# Side-chain replacements in a minibinder against an Acidobacteriota phosphatase domain

An arginine stands out among the many acidic side chains at this site on the target, a tyrosine specific protein phosphatases domain-containing protein from Acidobacteriota. Facing it is a helical minibinder of 75 residues. All structures and binding effects here are computed estimates that only experiments could confirm.

Target sequence: MTNVFWINGDRAPHLAIVMRPPGEDRLPDAMRRMRANGIETVISMLPPHEAEWLGLASEQSAAERVGMGYLNFPIVDTQVPENLGAFRAFVADVARRLGEGEHIGVHCRGCIGRATILAACTLVHLGWGAEDALEAIENARGEEVPDTPEQAEWIRNFKP

Starting binder: QQLSPSERQRREARKAVKLARIRRKLARYQNSSAGDAESRELHPSLNTDDPEIWEAFKAGQIAWLQSKIAEVEAQ

Here is the predicted structure of the unmutated complex.
């Protein structure tokens, strides 16, 4: 079942953590529900091999069939972005879309670690303090975020 | 403190919820073993069947979660 966790707060953008959709035969229904919940673009943080394991090889086409955009920025599970310049550019693009009113959902495998990296750094790009961003994501998700101390420190040190 | 009684009560409730979340995650690691279903569910991308790899990662996670508990309790 796809769940959408909108991040709230002062000047809250239309950014959500979304639960990883089910793969394969259940994927079309999950994309339709995600779109019906107001998501206009879904972002996957999964590397292609992990997406394949999880039955999500067709996620882009499934999203597009229901009129959603699809973006992917792969981060290896438990880890942080390897290419800071590419990540900064991706964050800037997401922030620009949010500023234009686009509703964006981000997922990874467990939607605690890697999805939090993107969401938190996007909020930081938009002017939030890193601790405020993490608190807002935690409140939306209802879980401790992110997954590892390395991810938490990376987010705290991120400079847009 | 400058908080009203009801504000203080809500703050303590949020602290309790946060501690419960951290303790629940801590227990998952504590109850996991290399090669079991829990270690694979927690981190399927790691070589969780190798006891040296899993136990080293697990120890780091446990220490971090314990330090978060101490930090929250000190607030």
């Amino acid at each position: 079942m796809t769940n959408v966790f909108w991040i709230n707060g002062d000047r809250a953008p239309h950014l959500a953590i979304v639960m990883r959709p089910p793969g394969e035969d259940r994927l079309p229904d999950a994309m339709r529900r995600m779109r019906a919940n107001g998501i206009e673009t879904v972002i996957s943080m999964l590397p292609p091999h992990e997406a394949e394991w999880l039955g999500l090889a067709s996620e882009q086409s499934a999203a597009e069939r229901v009129g959603m955009g699809y973006l992917n920025f792969p981060i290896v599970d438990t880890q942080v972005p390897e290419n800071l310049g590419a990540f900064r550019a991706f964050v800037a693009d997401v922030a620009r879309r949010l500023g234009e009113g686009e509703h964006i959902g981000v997922h990874c495998r467990g939607c605690i670690g890697r999805a939090t990296i993107l969401a938190a750094c996007t909020l930081v790009h938009l002017g939030w303090g890193a601790e405020d961003a993490l608190e807002a994501i935690e409140n939306a998700r209802g879980e401790e975020v992110p997954d590892t101390p390395e991810q938490a420190e990376w987010i705290r040190n991120f400079k847009p | 403190q400058q908080l009203s009684p009801s504000e203080r009560q809500r703050r303590e409730a949020r602290k309790a919820v946060k501690l419960a979340r951290i303790r629940r995650k801590l227990a998952r690691y504590q109850n996991s073993s290399a090669g079991d279903a829990e270690s694979r569910e927690l981190h399927p991308s790691l070589n969780t069947d190798d006891p040296e790899i899993w136990e080293a990662f697990k120890a780091g996670q446990i220490a971090w979660l314990q330090s978060k508990i101490a930090e929250v309790e000190a607030q």

In the starting model, the binder's first helix lies along an acidic stretch of the target from E138 to D147. Its second helix and the following loop meet target R109, D77 and T78, while its third helix covers target D147, T148 and P149.

Each mutant carries one replacement and is compared with the parent, the best design so far. A replacement is carried forward only if it improves predicted binding.

## W64I

Would W64I strengthen the binder's grip on the target? No, the predicted grip is far weaker.

In the parent, W64 on the third helix rests against target D147, T148 and P149. With isoleucine, the binder cannot be placed reliably. A short, branched side chain probably cannot cover the surface that the broad tryptophan ring does.

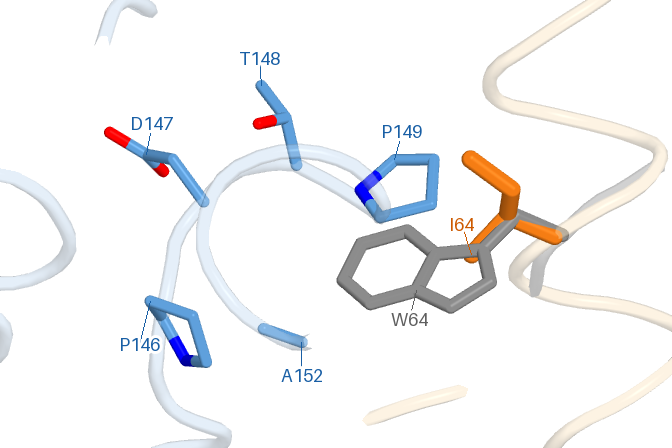
W64I is laid onto the parent's pose near target D147, T148 and P149, with the old side chain gray, the new one orange and target residues blue. Here and below, any dashes link polar atoms that lie close in one sampled model; a bond that most other predictions lack is treated as absent in the text.

## W64E

The W64E mutant is predicted to be a better binder than the parent. Agree or disagree? Disagree; it is expected to bind far worse.

Again no dependable pose emerges. Glutamate removes the ring that covers target D147 through P149, and it may also bring unwelcome negative charge toward D147.

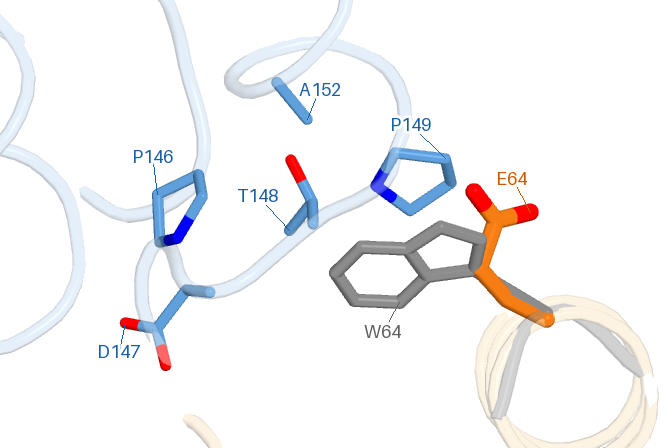
W64E is laid onto the parent's pose beside target P146 through P149 and A152.

## Q61D

Does Q61D help, hurt or make no difference? It hurts predicted binding badly.

Q61, on the binder's third helix, hydrogen bonds to the backbone of target D147. The mutant's placement is uncertain, but chemistry suggests a cause: aspartate is shorter, lacks glutamine's hydrogen-bond donor and carries the same charge as D147.

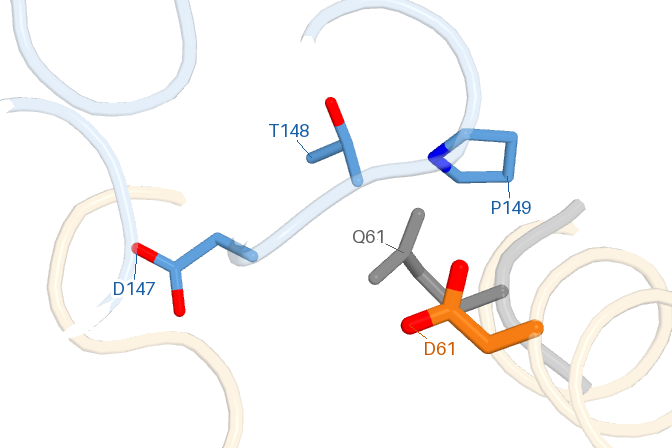
Q61D is shown with target D147, T148 and P149.

## W64F

True or false: with W64F, the binder no longer binds as well as the parent? True, it is predicted to bind far less well.

Phenylalanine keeps an aromatic ring where W64 meets target D147, T148 and P149, yet it too leaves the pose in doubt. Taken with isoleucine and glutamate, this suggests that the position needs the size or shape of tryptophan's fused rings.

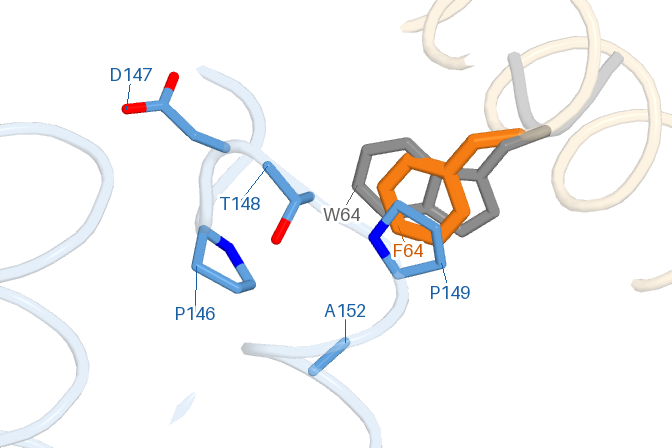
W64F appears beside target P146 through P149 and A152.

## K18H

Would K18H tighten the binder's hold? No, predicted binding stays roughly where it was.

K18, on the first helix, forms salt bridges with target E138 and E144 and leans against E144. Histidine trades these for a hydrogen bond to E144. A polar contact apparently suffices here, though with nothing gained the parent keeps lysine.

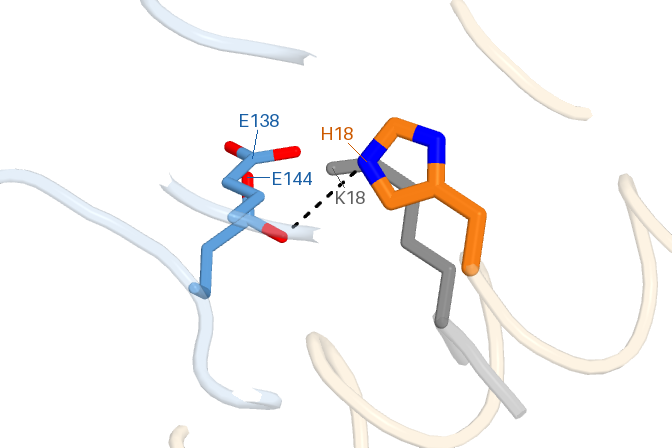
K18H is shown with target E138 and E144.

## L42W

The L42W mutant is expected to bind better than the parent. Agree or disagree? Disagree; the two are predicted to be about equal.

L42, on the second helix, hydrogen bonds to target R109 through its backbone. Tryptophan makes no lasting target contact, and the binder also loses K18's packing against target E144 and K25's salt bridge with target D147. The contacts do not explain why these losses cost so little.

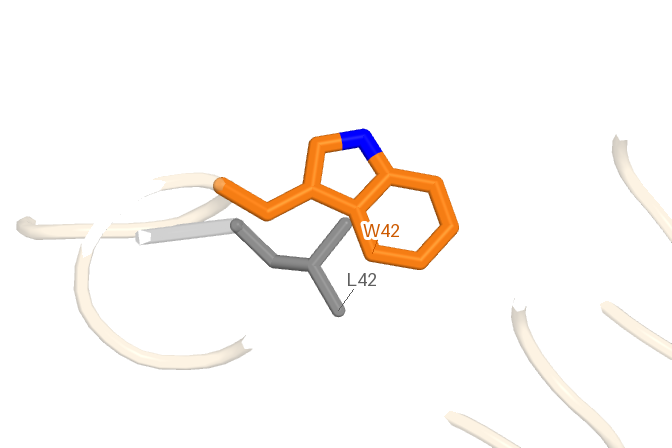
L42W is shown with no target residue close enough to draw.

## R21A

How does R21A rate: helpful, harmful or neutral? Harmful, as computed binding weakens.

From the first helix, R21 forms a salt bridge with target E138, hydrogen bonds to the backbone of G142 and lies across G142 and E143. The alanine mutant has no trustworthy pose. Because alanine removes charge and bulk together, this result alone cannot tell which matters.

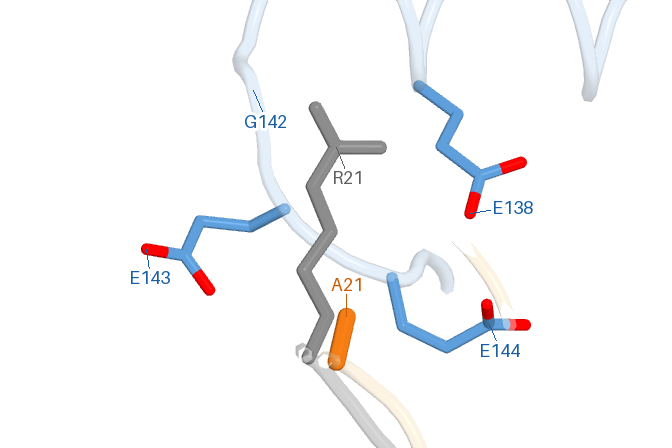
R21A appears with target E138, G142, E143 and E144.

## G60K

True or false: G60K leaves the binder with a weaker hold than the parent's? False; it is now predicted to bind better.

G60, on the third helix, has no consistent contact with the target. Lysine reaches target P149 and E150, packing against them and forming a salt bridge with E150. The gain plausibly comes from pairing with this acidic residue, and lysine also suits a helix better than glycine does. G60K is carried forward.

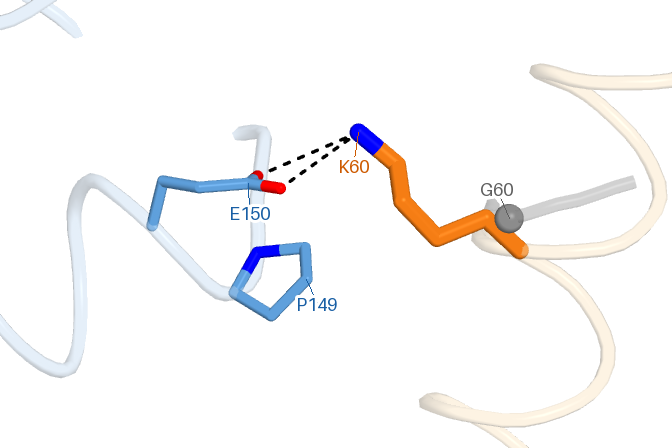
G60K is shown with target P149 and E150.

## N47G

Would N47G strengthen the grip of this new parent? Yes, it strengthens predicted binding.

Neither asparagine nor glycine at this loop position steadily touches the target. Elsewhere, binder H43 gains packing against target D147, and binder F57 against target T78. Binder R21 loses a hydrogen bond to target N139, and binder S45 stops packing against target D77.

Glycine permits backbone angles that other residues resist, so it may let the loop settle more comfortably. N47G joins G60K in the parent.

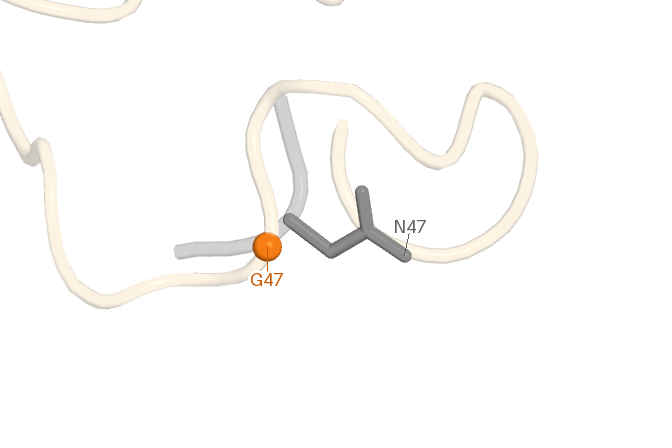
N47G is shown with no target residue within drawing range.

## F57R

The F57R mutant is predicted to outdo the parent as a binder. Agree or disagree? Disagree; its modelled binding is far worse.

F57, on the third helix, sits against target T78 and T148, whereas arginine finds no stable partner. Binder H43 loses its packing against target T78 and D147, and binder L42 loses its backbone bond to target R109. A new salt bridge from binder R28 to target E143 does not compensate. The phenyl ring seems to support the neighboring contacts in a way that a flexible, charged chain cannot.

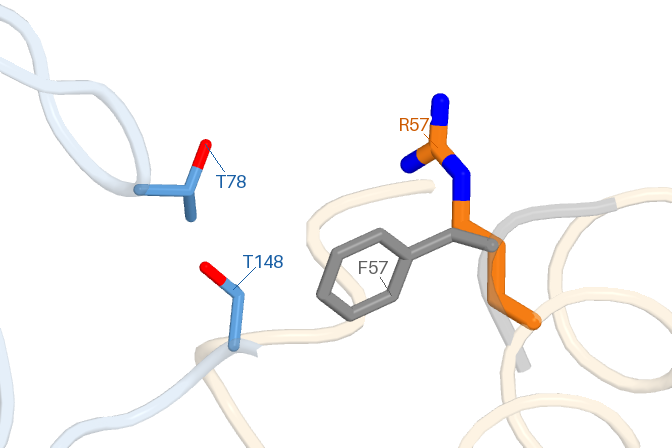
F57R appears with target T78 and T148.

## F57Y

Does F57Y help, hurt or leave things level? It hurts predicted binding.

Tyrosine keeps the contact with target T148 but gives up T78. Binder H43 also comes off T78, and binder L42's backbone bond to target R109 disappears. Binder R21 gains a hydrogen bond to target N139 while losing its packing against E143. The milder penalty than arginine's suggests that the ring is useful, but that an added hydroxyl fits poorly.

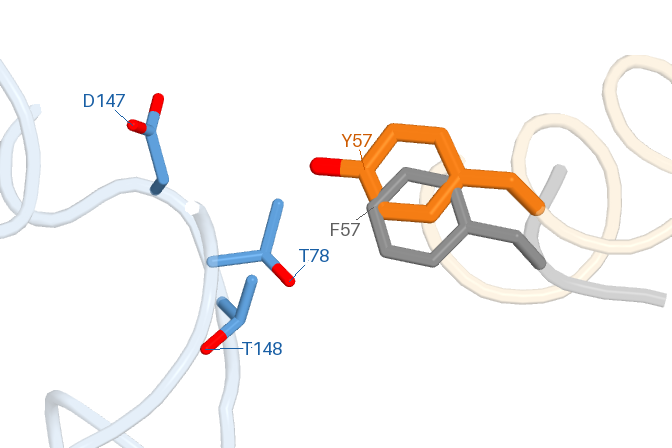
F57Y is shown with target T78, D147 and T148.

## K60S

True or false: the K60S mutant falls short of the parent? True, it is expected to bind less well.

In the parent, K60 lies against target E150 and forms a salt bridge with it. Serine, short and uncharged, makes no regular target contact, just like the original glycine. This supports the idea that lysine's reach and charge account for its benefit.

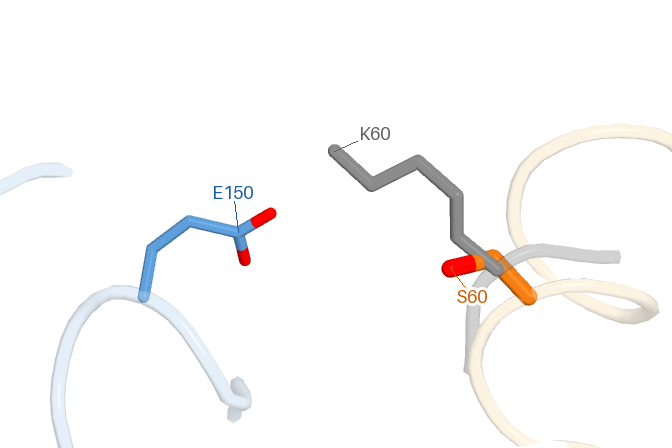
K60S appears beside target E150.

## K18D

Would K18D give the binder a firmer grip? No, it greatly weakens the predicted grip.

The packing and salt bridges of K18 with target E138 and E144 vanish, and aspartate holds on to nothing. Binder I22 loses its packing against E144, and binder K25 its hydrogen bond to that residue's backbone. Binder R21 gains a salt bridge with E144, and binder R24 a hydrogen bond to the backbone of target G142.

Since mostly neutral histidine is tolerated here, the likely problem is repulsion between aspartate and the target's glutamates.

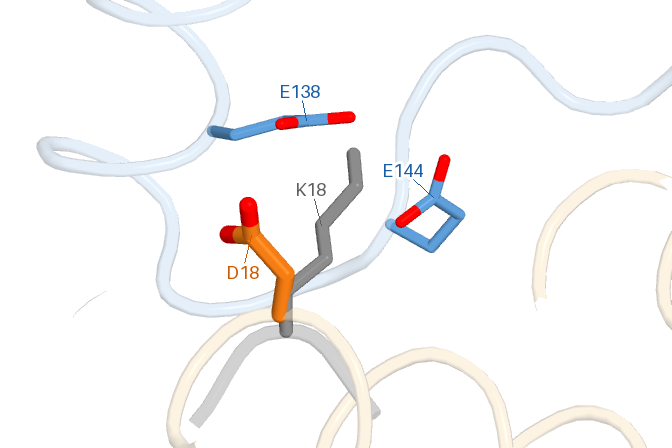
K18D is shown with target E138 and E144.

## S45E

The S45E mutant is computed to be a better binder than the parent. Agree or disagree? Agree, it is predicted to bind better.

In the parent's loop, S45 hydrogen bonds to target D77. The longer glutamate instead hydrogen bonds to target H49 and W53 and rests against W53. Binder H43 gains a hydrogen bond to D77 and gives up its packing against target D147.

The new carboxylate lies near the like charge of target E50, but the added contacts appear to outweigh that cost. S45E is carried forward with N47G and G60K.

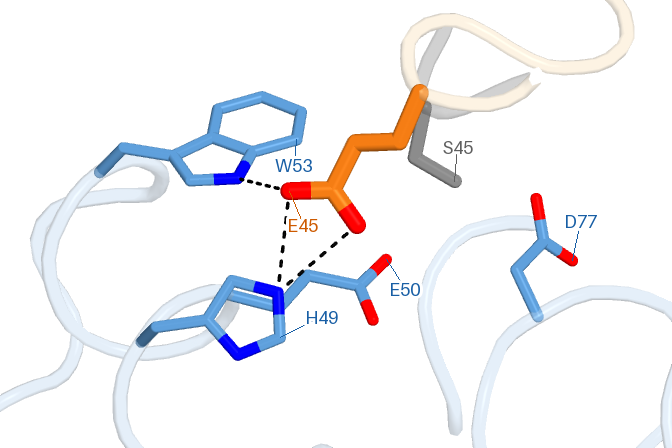
S45E appears with target H49, E50, W53 and D77.

## H43Q

Is H43Q helpful, harmful or neutral? It is very harmful to predicted binding.

The loop residue H43 hydrogen bonds to target D77 and nestles against T78, while glutamine only grazes target D147. Binder E41 and L42 lose their backbone bonds to target R109, and binder R21 its packing against target G142, although binder E45 gains a salt bridge with target R114. Histidine's rigid ring may hold this segment in register, a job that flexible glutamine would do poorly.

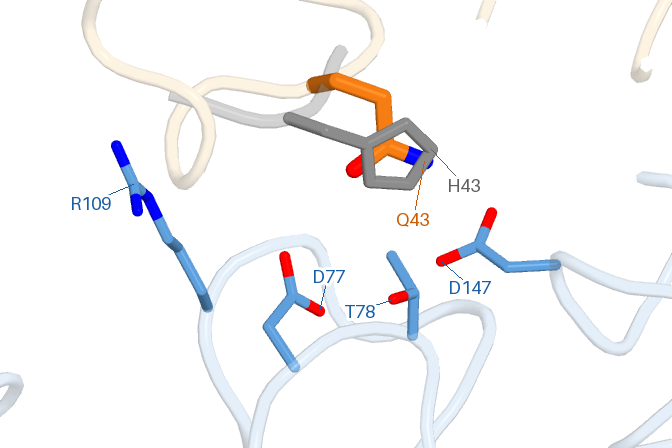
H43Q is shown with target D77, T78, R109 and D147.

## R21L

True or false: with R21L, the binder no longer matches the parent? False; it is predicted to bind about as well.

Leucine gives up arginine's salt bridge with target E138 and hydrogen bond to N139. It still lies against target E138, G142 and E143, and adds E144. Set beside the weaker alanine mutant, this suggests that covering the surface matters more here than charge. The parent retains arginine.

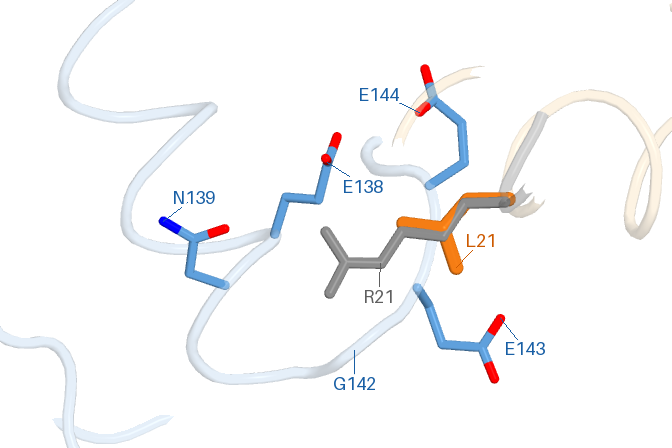
R21L appears with target E138, N139 and G142 through E144.

## S33P

Would S33P improve the binder's hold on the target? No, the modelled hold is far weaker.

Neither residue at this loop position keeps contact with the target. The only contact change is the loss of binder K25's hydrogen bond to the backbone of target E144, which hardly explains so large a drop. Proline may force the loop into an unfavorable shape.

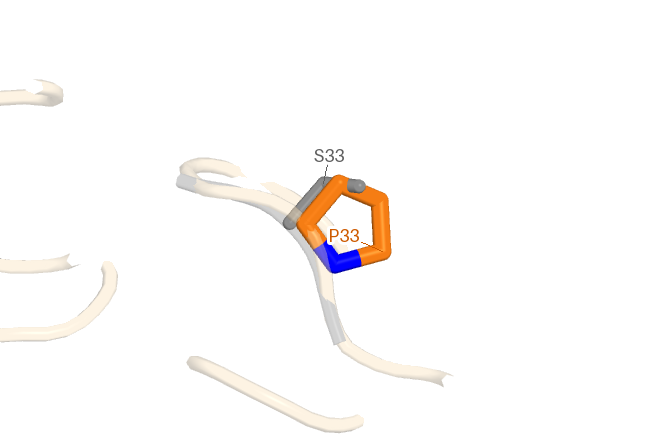
S33P is shown with no target residue near enough to include.

## R14E

The R14E mutant is predicted to bind more strongly than the parent. Agree or disagree? Disagree; computed binding is about equal.

Position 14 is on the first helix, but neither arginine nor glutamate engages the target consistently. Unlike position 18, a turn away, it is probably far enough from the acidic stretch to accept a negative charge.

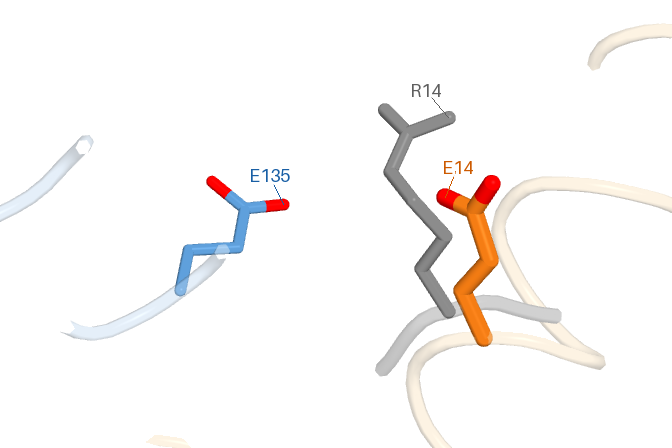
R14E appears with target E135.

## L42D

Does L42D help, hurt or change little? It hurts predicted binding severely.

L42's backbone bond to target R109 gives way to glancing contact with target D77 and R109. Binder K18 gains packing against target E144, while binder R21 loses it against target E138.

Tryptophan loses the same backbone bond in an earlier parent at no clear cost, so that loss is unlikely to be the whole cause. Aspartate may instead remove nonpolar bulk that supports the second helix, or be repelled by D77.

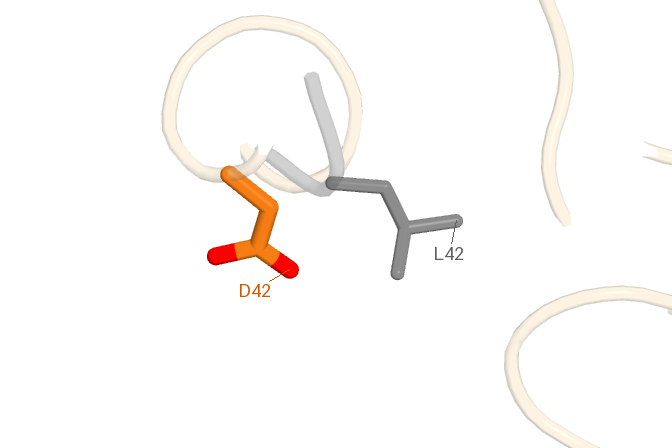
L42D is shown without any target residue drawn.

## What this target wants from a binder

The best design combines S45E, N47G and G60K. It is predicted to bind far better than the starting binder, and its interface is modelled with confidence.

Final binder: QQLSPSERQRREARKAVKLARIRRKLARYQNSSAGDAESRELHPELGTDDPEIWEAFKAKQIAWLQSKIAEVEAQ

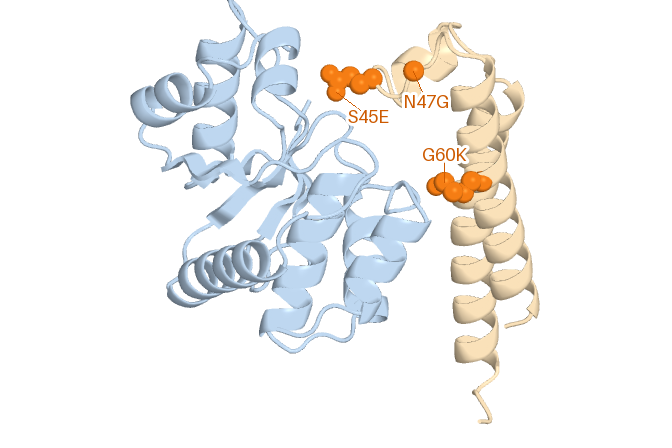
The whole final complex shows the target in pale blue and the binder in pale orange, with side chains that differ from the start as orange spheres.

On the third helix, the predictions favor tryptophan at 64 over target D147 through P149, and phenylalanine at 57 against target T78 and T148. They also favor glutamine at 61 to meet the backbone of D147, and lysine at 60 to reach target E150.

Along the acidic stretch, binder K18, R21, R24, K25 and K68 supply modelled salt bridges, though only K18 and R21 are tested. Position 18 accepts lysine or histidine, and position 21 appears to need a side chain large enough to pack, whether arginine or leucine.

Near target R109, which bonds to the backbone of binder E41 and L42, the predictions favor a bulky nonpolar residue at 42 and histidine at 43. Further along the loop they favor glutamate at 45, reaching target H49 and W53, and glycine at 47.

The predictions disfavor the acidic replacements tried at binder positions 18, 42, 61 and 64, very small side chains at 21 and 60, arginine at 57 and proline at 33. Even seemingly conservative replacements, such as W64F, F57Y and H43Q, weaken predicted binding where a particular ring rests against the target.